The target was a death-on-curing family toxin of a type II toxin-antitoxin system.

Target sequence: MIYFTEAEILYFHDRVLAQFGGTPGVRDRGLLRSALEQPAMSVFGQETHPTPELKAAAYLYHLARNHPFIDGNKRTAYTAMALFLRLNAIRFQANEDELFDLTLAVANGQMSKAEIAMWIAERR

Starting binder sequence: EEEEEEEEEEIKSGIEFAKKIYEILELLDEEEDEEEIEERYPDIKDLIPVLKKMLKLFKRKKLKQ

Computed backbone of the complex, before any changes:
């Protein structure tokens, strides 16, 4: 499994802000690194997020919840999840309202990573 | 109220950005000419070579697994 590097996430963050506006910059580099370490995390040789859906959910959840950037945390979090799934050839069907509700619910602490992964799996 | 509007705009713009990236990745998978893709998405054409590299890398790892 290949994971996004910090440099790749910073690049996507920079590009989304260039397109849609917002104050550039990382608010907390430690929180950014912490969020990006989650998808690949293993404990005693067992992956904490064993499926691609759970790994994608970890990107959305931890980036949206950790707030590592000055602006664009939710945008970058959603982009990271969606791109991770697409690069792993996992497609799902959702309209813009469903995607909005998902992202908002996660940002507000209303969905667990397991619930996000199930949300994705139900729409494959 | 102002905060809610900014949050809505932030989420919607992220969905729009990801949608453009998705379409580029679809076109790259179909092996369309990169020059034609650049013509369709001139505002983010600098992302095309990065996305192509990532797509190749992810495909290689998937085949090993």
């Amino acid at each position: 499994m290949i994971y996004f590097t910090e440099a790749e996430i910073l690049y996507f963050h920079d590009r989304v802000l260039a397109q849609f506006g917002g104050t550039p910059g990382v608010r907390d580099r430690g929180l950014l690194r912490s969020a990006l370490e989650q998808p690949a995390m293993s404990v005693f040789g067992q992956e904490t997020h064993p499926t691609p859906e759970l790994k994608a959910a970890a990107y959305l959840y931890h980036l949206a919840r950790n707030h590592p950037f000055i602006d664009g945390n939710k945008r970058t979090a959603y982009t990271a999840m969606a791109l991770f799934l697409r690069l792993n050839a996992i497609r799902f069907q959702a309209n813009e309202d469903e995607l909005f509700d998902l992202t908002l619910a996660v940002a507000n602490g209303q969905m667990s990573k397991a619930e996000i992964a199930m949300w994705i799996a139900e729409r494959r | 109220e102002e905060e809610e509007e900014e949050e809505e705009e932030e989420i919607k713009s992220g969905i729009e950005f990801a949608k453009k990236i998705y379409e580029i990745l679809e076109l790259l998978d179909e092996e369309e000419d990169e020059e034609e893709i650049e013509e369709r998405y001139p505002d983010i054409k600098d992302l095309i070579p990065v996305l192509k590299k990532m797509l190749k890398l992810f495909k290689r790892k998937k085949l090993k697994q």

All structures and binding outcomes described here were computed, not measured.

The first mutant combined the binder swaps K12→R and I21→M, both in helix 1. K12 had rested against target F100, and I21 against target L83. The pair gave a gain in predicted affinity and became the reference, the design against which the next mutant was judged. R12 kept the F100 contact and formed salt bridges with target E96 and D97, while M21 reached target F12 as well as L83. Binder E10 lost its hydrogen bonds to the backbone of target N73 and K74. Arginine's broad charged group probably suited the adjacent acids, and flexible methionine the hydrophobic patch, but neither swap could be credited alone.

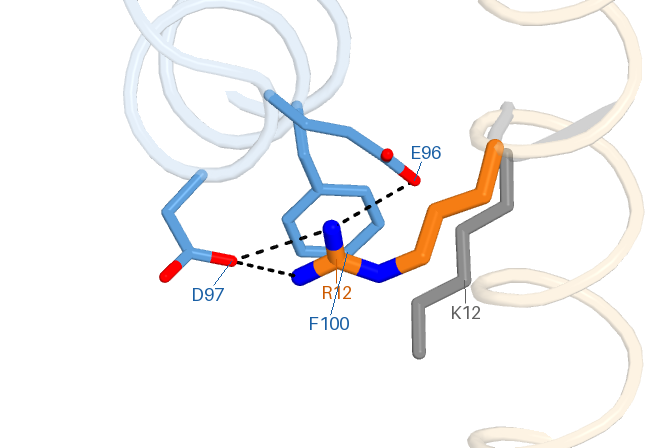
K12→R beside target E96, D97 and F100, with the old side chain in gray, the new one in orange and target residues in blue. Only one of the repeated predictions is pictured each time, with dashes for its possible hydrogen bonds; the description keeps to bonds found in a majority of the models.

The swap E5→D shortened an acidic side chain in helix 1 that had no lasting contact with the target. The mutant's predicted engagement remained steady, and the reference was kept. D5 found no stable partner either, which probably explained the indifference.

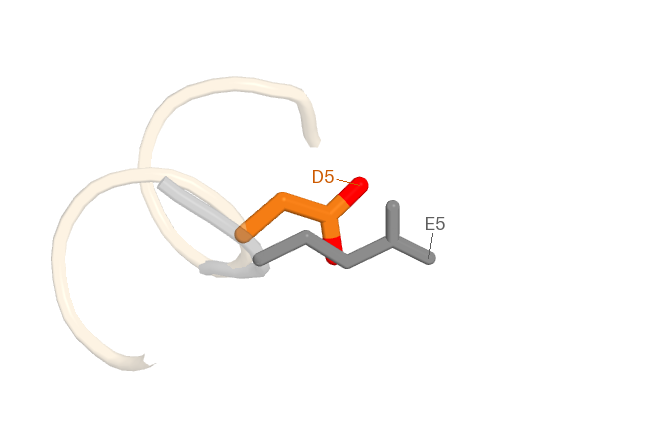
E5→D, with no target residue near enough to be drawn.

Next came E10→G and F17→T in helix 1. E10 had only grazed target R75, whereas F17 had lain against target R15, V16, F20 and T79. Predicted binding improved over the reference, and both swaps were carried forward. G10 brushed target F20 and R75, and T17 met target R15, V16 and Q19. Binder M21 now also reached target R15 and T79, and binder E9 settled against target F20, although binder L25 lost a backbone hydrogen bond to target R86. Removing the bulky ring may have let neighboring residues fit better, but the glycine's contribution could not be separated out.

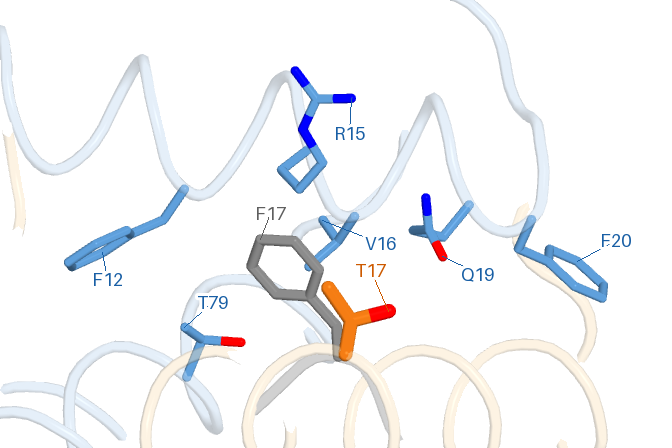
F17→T among target F12, R15, V16, Q19, F20 and T79.

The swap T17→Y placed an aromatic ring where threonine had touched target R15, V16 and Q19. Against the reference, it lost on predicted binding and was dropped. Y17 touched the same residues, but target R15 lost its packing with binder M21 and I44 and its backbone hydrogen bond with binder D43. A large ring here appeared to crowd other binder residues away from that arginine.

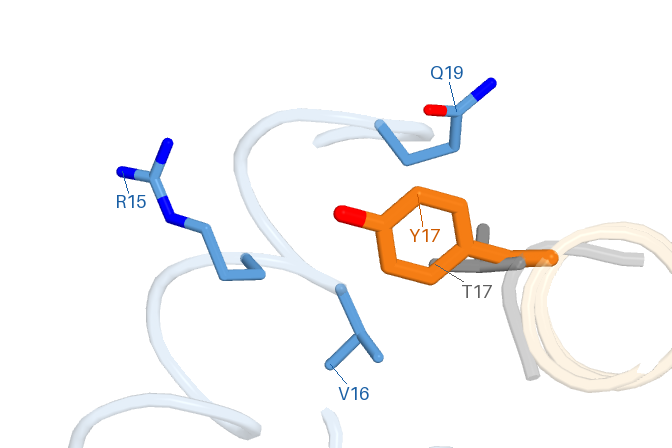
T17→Y beside target R15, V16 and Q19.

In helix 3, L57→R replaced a leucine that had leaned on target I2. The binder bearing it was predicted to engage the target more tightly than the reference did, and it became the new reference. R57 formed a hydrogen bond to the backbone of target Y3 and a salt bridge with target E8. Its binder neighbor F58 left target N88 and gained target Y3, F4 and F84. The arginine probably helped both by pairing with polar groups that leucine could not use and by seating the adjacent ring.

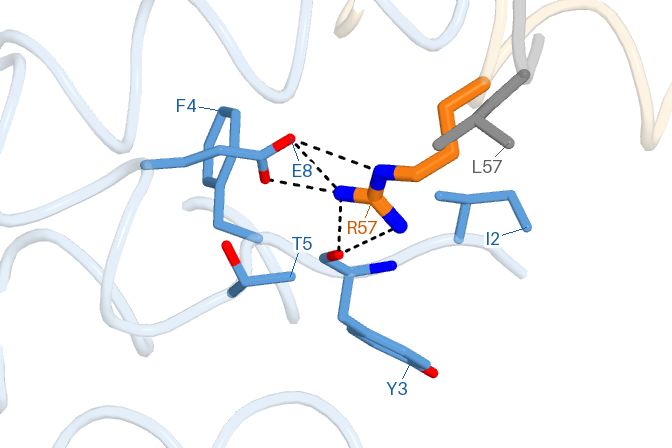
L57→R beside target I2, Y3, F4, T5 and E8.

The swap E5→D was then tried in this background, where E5 still lacked a steady partner. When it was modeled, the complex was about as stable as before, and the reference stood. This time D5 lay against target D71, G72 and R75, with a hydrogen bond to the G72 backbone and a salt bridge to R75. Repulsion from D71, or binder K61's loss of contact with target M1 and I2, may have offset these additions.

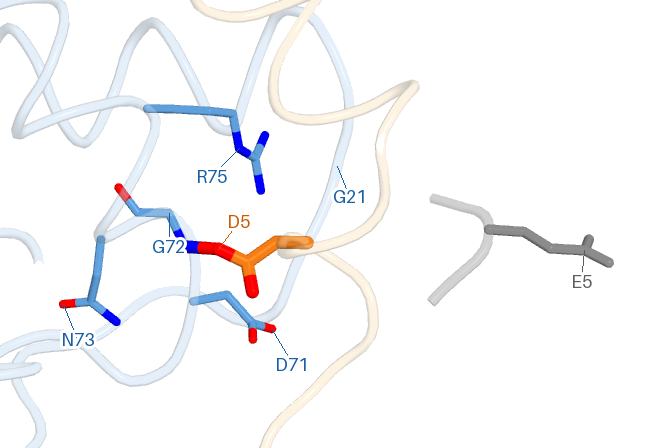
E5→D near target D71, G72, N73 and R75, with the old binder laid onto the new pose.

The swaps M54→I and L55→M altered adjacent residues of helix 3. M54 had contacted target F4, E8, F12 and L87, while L55 had only skimmed L87. Predicted affinity was on a par with the reference, so neither was kept. I54 gave up L87 while holding its other partners, and M55 packed against L87 instead. One hydrophobic contact may simply have replaced another.

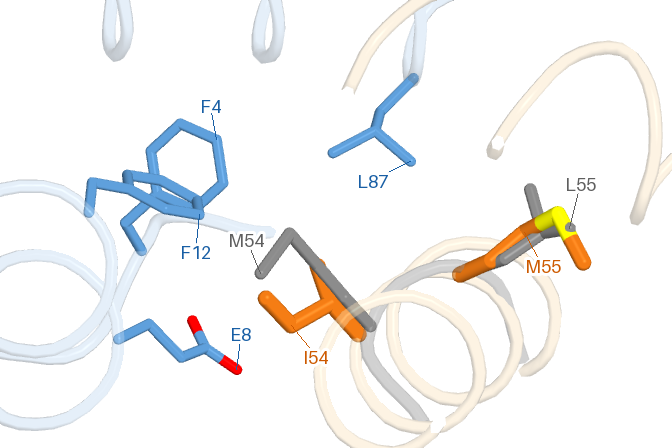
M54→I and L55→M beside target F4, E8, F12 and L87.

Another mutant paired E5→D with V50→I. E5 had no regular target contact, and V50, in helix 3, had sat against target Y11. Engagement was predicted to remain steady, and the reference was unchanged. D5 made no lasting contact, and I50 still met Y11, but binder L47 lost its own contact with that ring. The larger side chain seemed only to redistribute the packing.

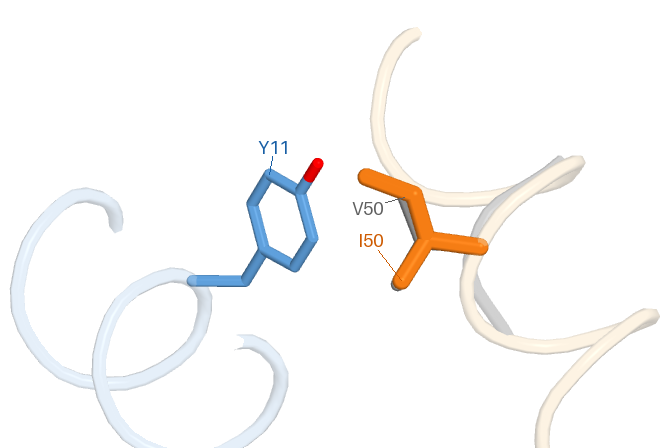
V50→I beside target Y11.

E5→D was also combined with K61→H, which replaced a helix 3 lysine lying against target M1 and I2. Predicted binding held steady, and the swaps were set aside. D5 again had no stable partner, and H61 touched only I2, suggesting that the M1 contact was worth little.

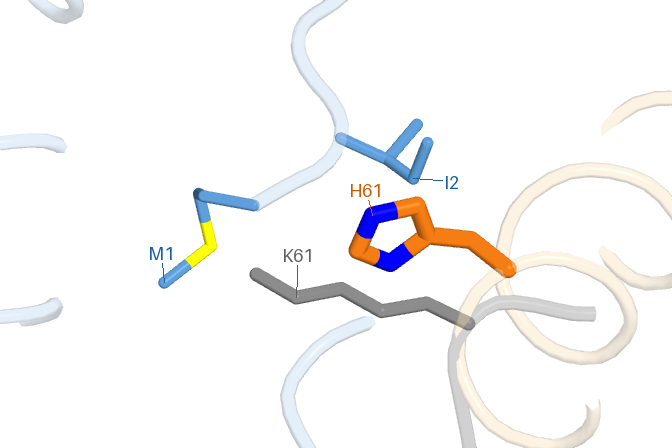
K61→H beside target M1 and I2.

In helix 1, E4→S changed a residue with no persistent target contact, and L25→V shortened one that had packed against target R86 and L87. Against the reference, the mutant tied on predicted binding and was not adopted. S4 stayed free and V25 kept both partners, although binder M54 lost target F4 and L87. A smaller hydrophobic residue apparently sufficed at position 25.

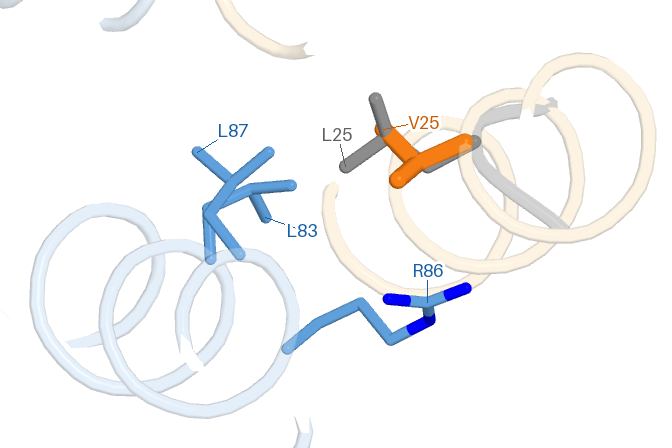
L25→V beside target L83, R86 and L87.

The swaps T17→Y and K61→H were then made together. In the reference, T17 touched target V16 and Q19, and K61 touched target M1 and I2. The binder bearing both was predicted to engage the target less tightly, and it was discarded. H61 kept the lysine's partners. Y17 lay against target R15, V16 and Q19 and formed a hydrogen bond to R15, but binder M21 lost its R15 contact, and binder D43 its hydrogen bonds to R15 and Q19. Tyrosine was the likelier cause, having been unfavorable alone, and its new hydrogen bond apparently did not repay what it displaced.

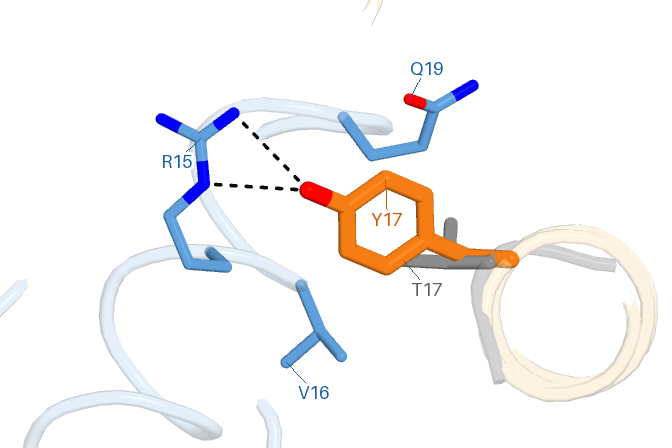
T17→Y with target R15, V16 and Q19.

The next mutant joined E16→R to L25→V in helix 1. E16 had sat near the like charge of target E96, and L25 against target R86 and L87. When the pair was modeled, the stability of the complex was essentially unaffected, and the reference remained. R16 formed a salt bridge with E96, while V25 kept only R86 and binder M54 lost target F4. The better charge pairing may have been canceled by poorer packing, or may have been worth little in competition with water.

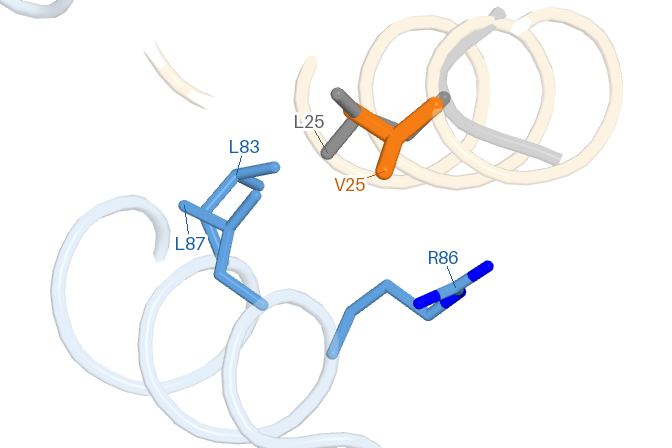
L25→V with target L83, R86 and L87.

In helix 3, L47→E was combined with F58→M. L47 had packed against target Y11 and R15, and F58 against target I2, Y3, F4, F84 and L87. The result was a large loss of predicted affinity, and the mutant was rejected. E47 kept both partners and added a salt bridge with R15, but M58 retained only I2 and L87. Elsewhere, binder T17 lost target V16, binder M21 lost target F12, and binder D43 lost its backbone hydrogen bond to R15. Packing seemed to have suffered at both sites, though this mutant alone could not apportion the damage.

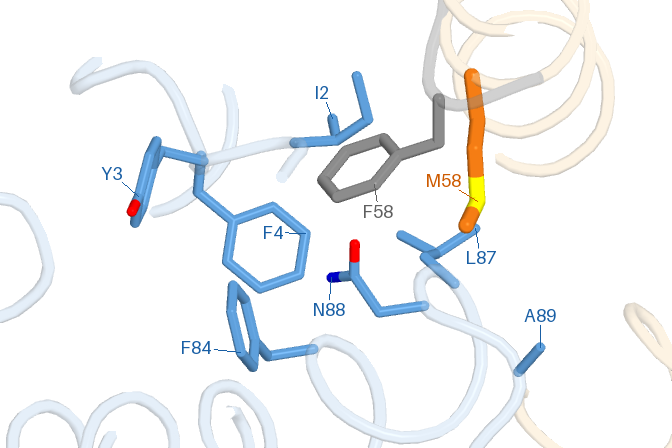
F58→M among target I2, Y3, F4, F84 and L87.

L47→E was next made alone, again replacing the leucine that lay on target Y11 and R15. Predicted engagement faded, though less than for the double mutant, and leucine was retained. E47 formed the salt bridge with R15 but left Y11, and the same contacts of binder T17, M21 and D43 disappeared. Nonpolar packing here probably mattered more than an added charge pair. The comparison also implied that F58→M had contributed to the larger loss.

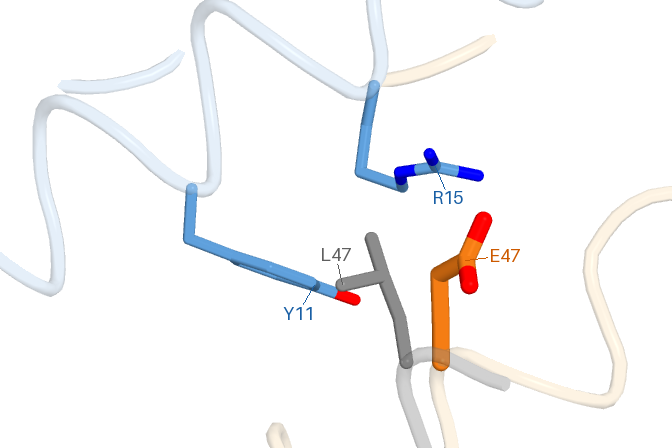
L47→E beside target Y11 and R15.

The swap F58→D put a short acid in place of the ring that had nestled among target I2, Y3, F4, F84 and L87. Predicted binding deteriorated relative to the reference, and the swap was dropped. D58 touched only I2, and binder K61 came away from target M1 and I2. Like methionine, aspartate seemed unable to fill this largely aromatic site as phenylalanine had, and its charge was probably unwelcome there.

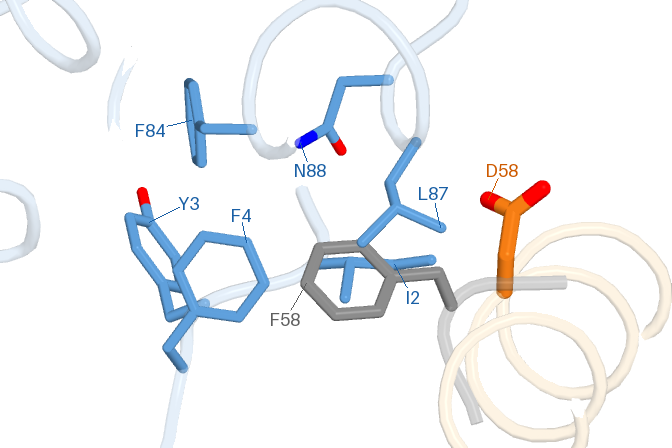
F58→D among target I2, Y3, F4, F84 and L87.

In helix 1, E7→R reversed the charge of a residue that had formed a salt bridge with target K74. Against the reference, the mutant tied on predicted binding and was not kept. R7 had no steady target contact, so the original bridge, near the end of the helix, had probably contributed little.

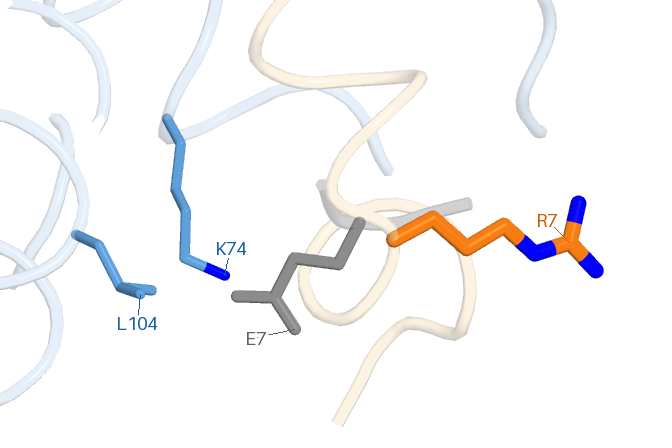
E7→R near target K74 and L104.

The swap D29→E lengthened a helix 1 acid that had paired with target R86. The binder bearing it was predicted to engage the target about as tightly as the reference, which was retained. E29 made the same salt bridge, suggesting that either length could present the charge. Binder K61 lost target M1 and I2 without evident cost.

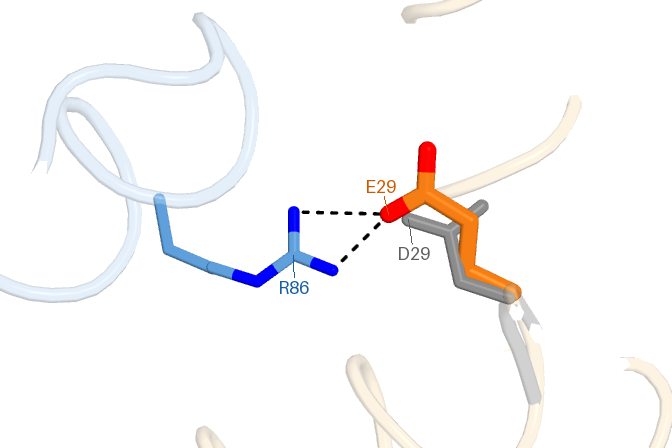
D29→E beside target R86.

The swap K61→Y introduced a ring where the helix 3 lysine had touched target M1 and I2. When it was modeled, the complex was neither clearly stabilized nor destabilized, and the reference stood. Y61 kept both contacts and added a hydrogen bond to the M1 backbone. The contacts did not explain why this brought no benefit.

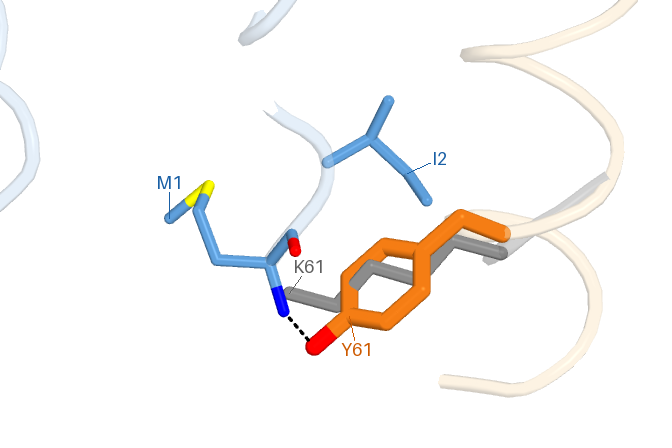
K61→Y beside target M1 and I2.

The best design overall was therefore the reference established by L57→R, which also carried E10→G, K12→R, F17→T and I21→M. Its predicted binding was far better than that of the starting binder, and its interface was modeled with confidence.

Final binder sequence: EEEEEEEEEGIRSGIETAKKMYEILELLDEEEDEEEIEERYPDIKDLIPVLKKMLKRFKRKKLKQ

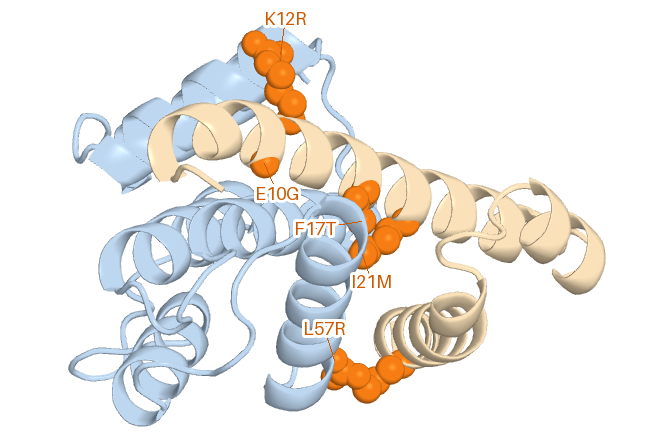
The whole final complex, with the target in pale blue, the binder in pale orange and side chains that differ from the start as orange spheres.

Taken together, the predictions favored hydrophobic packing from helices 1 and 3, bordered by well-placed charges. In helix 1, binder I11 and I15 covered target F100, and binder E26 and D29 paired with target R86, although only position 29 among these was varied. The preferred design had arginine at 12, facing target E96 and D97, and methionine at 21, between target F12 and L83, two choices tested only together. It also had a small residue at 17, apparently leaving binder M21 and the loop residues D43 and I44 room around target R15. In helix 3, the predictions favored leucine at 47 against target Y11, arginine at 57 to reach target E8 and the Y3 backbone, and phenylalanine at 58 among target F4, F84 and L87.

They disfavored a bulky ring at binder position 17, an acid at 47 or 58, and probably any loss of the ring at 58. The swaps tried at binder positions 4, 5, 7, 16, 25, 29, 50, 54, 55 and 61 made little difference. A new salt bridge or hydrogen bond did not by itself improve predicted binding, and it was best avoided where it disturbed the packing around target R15.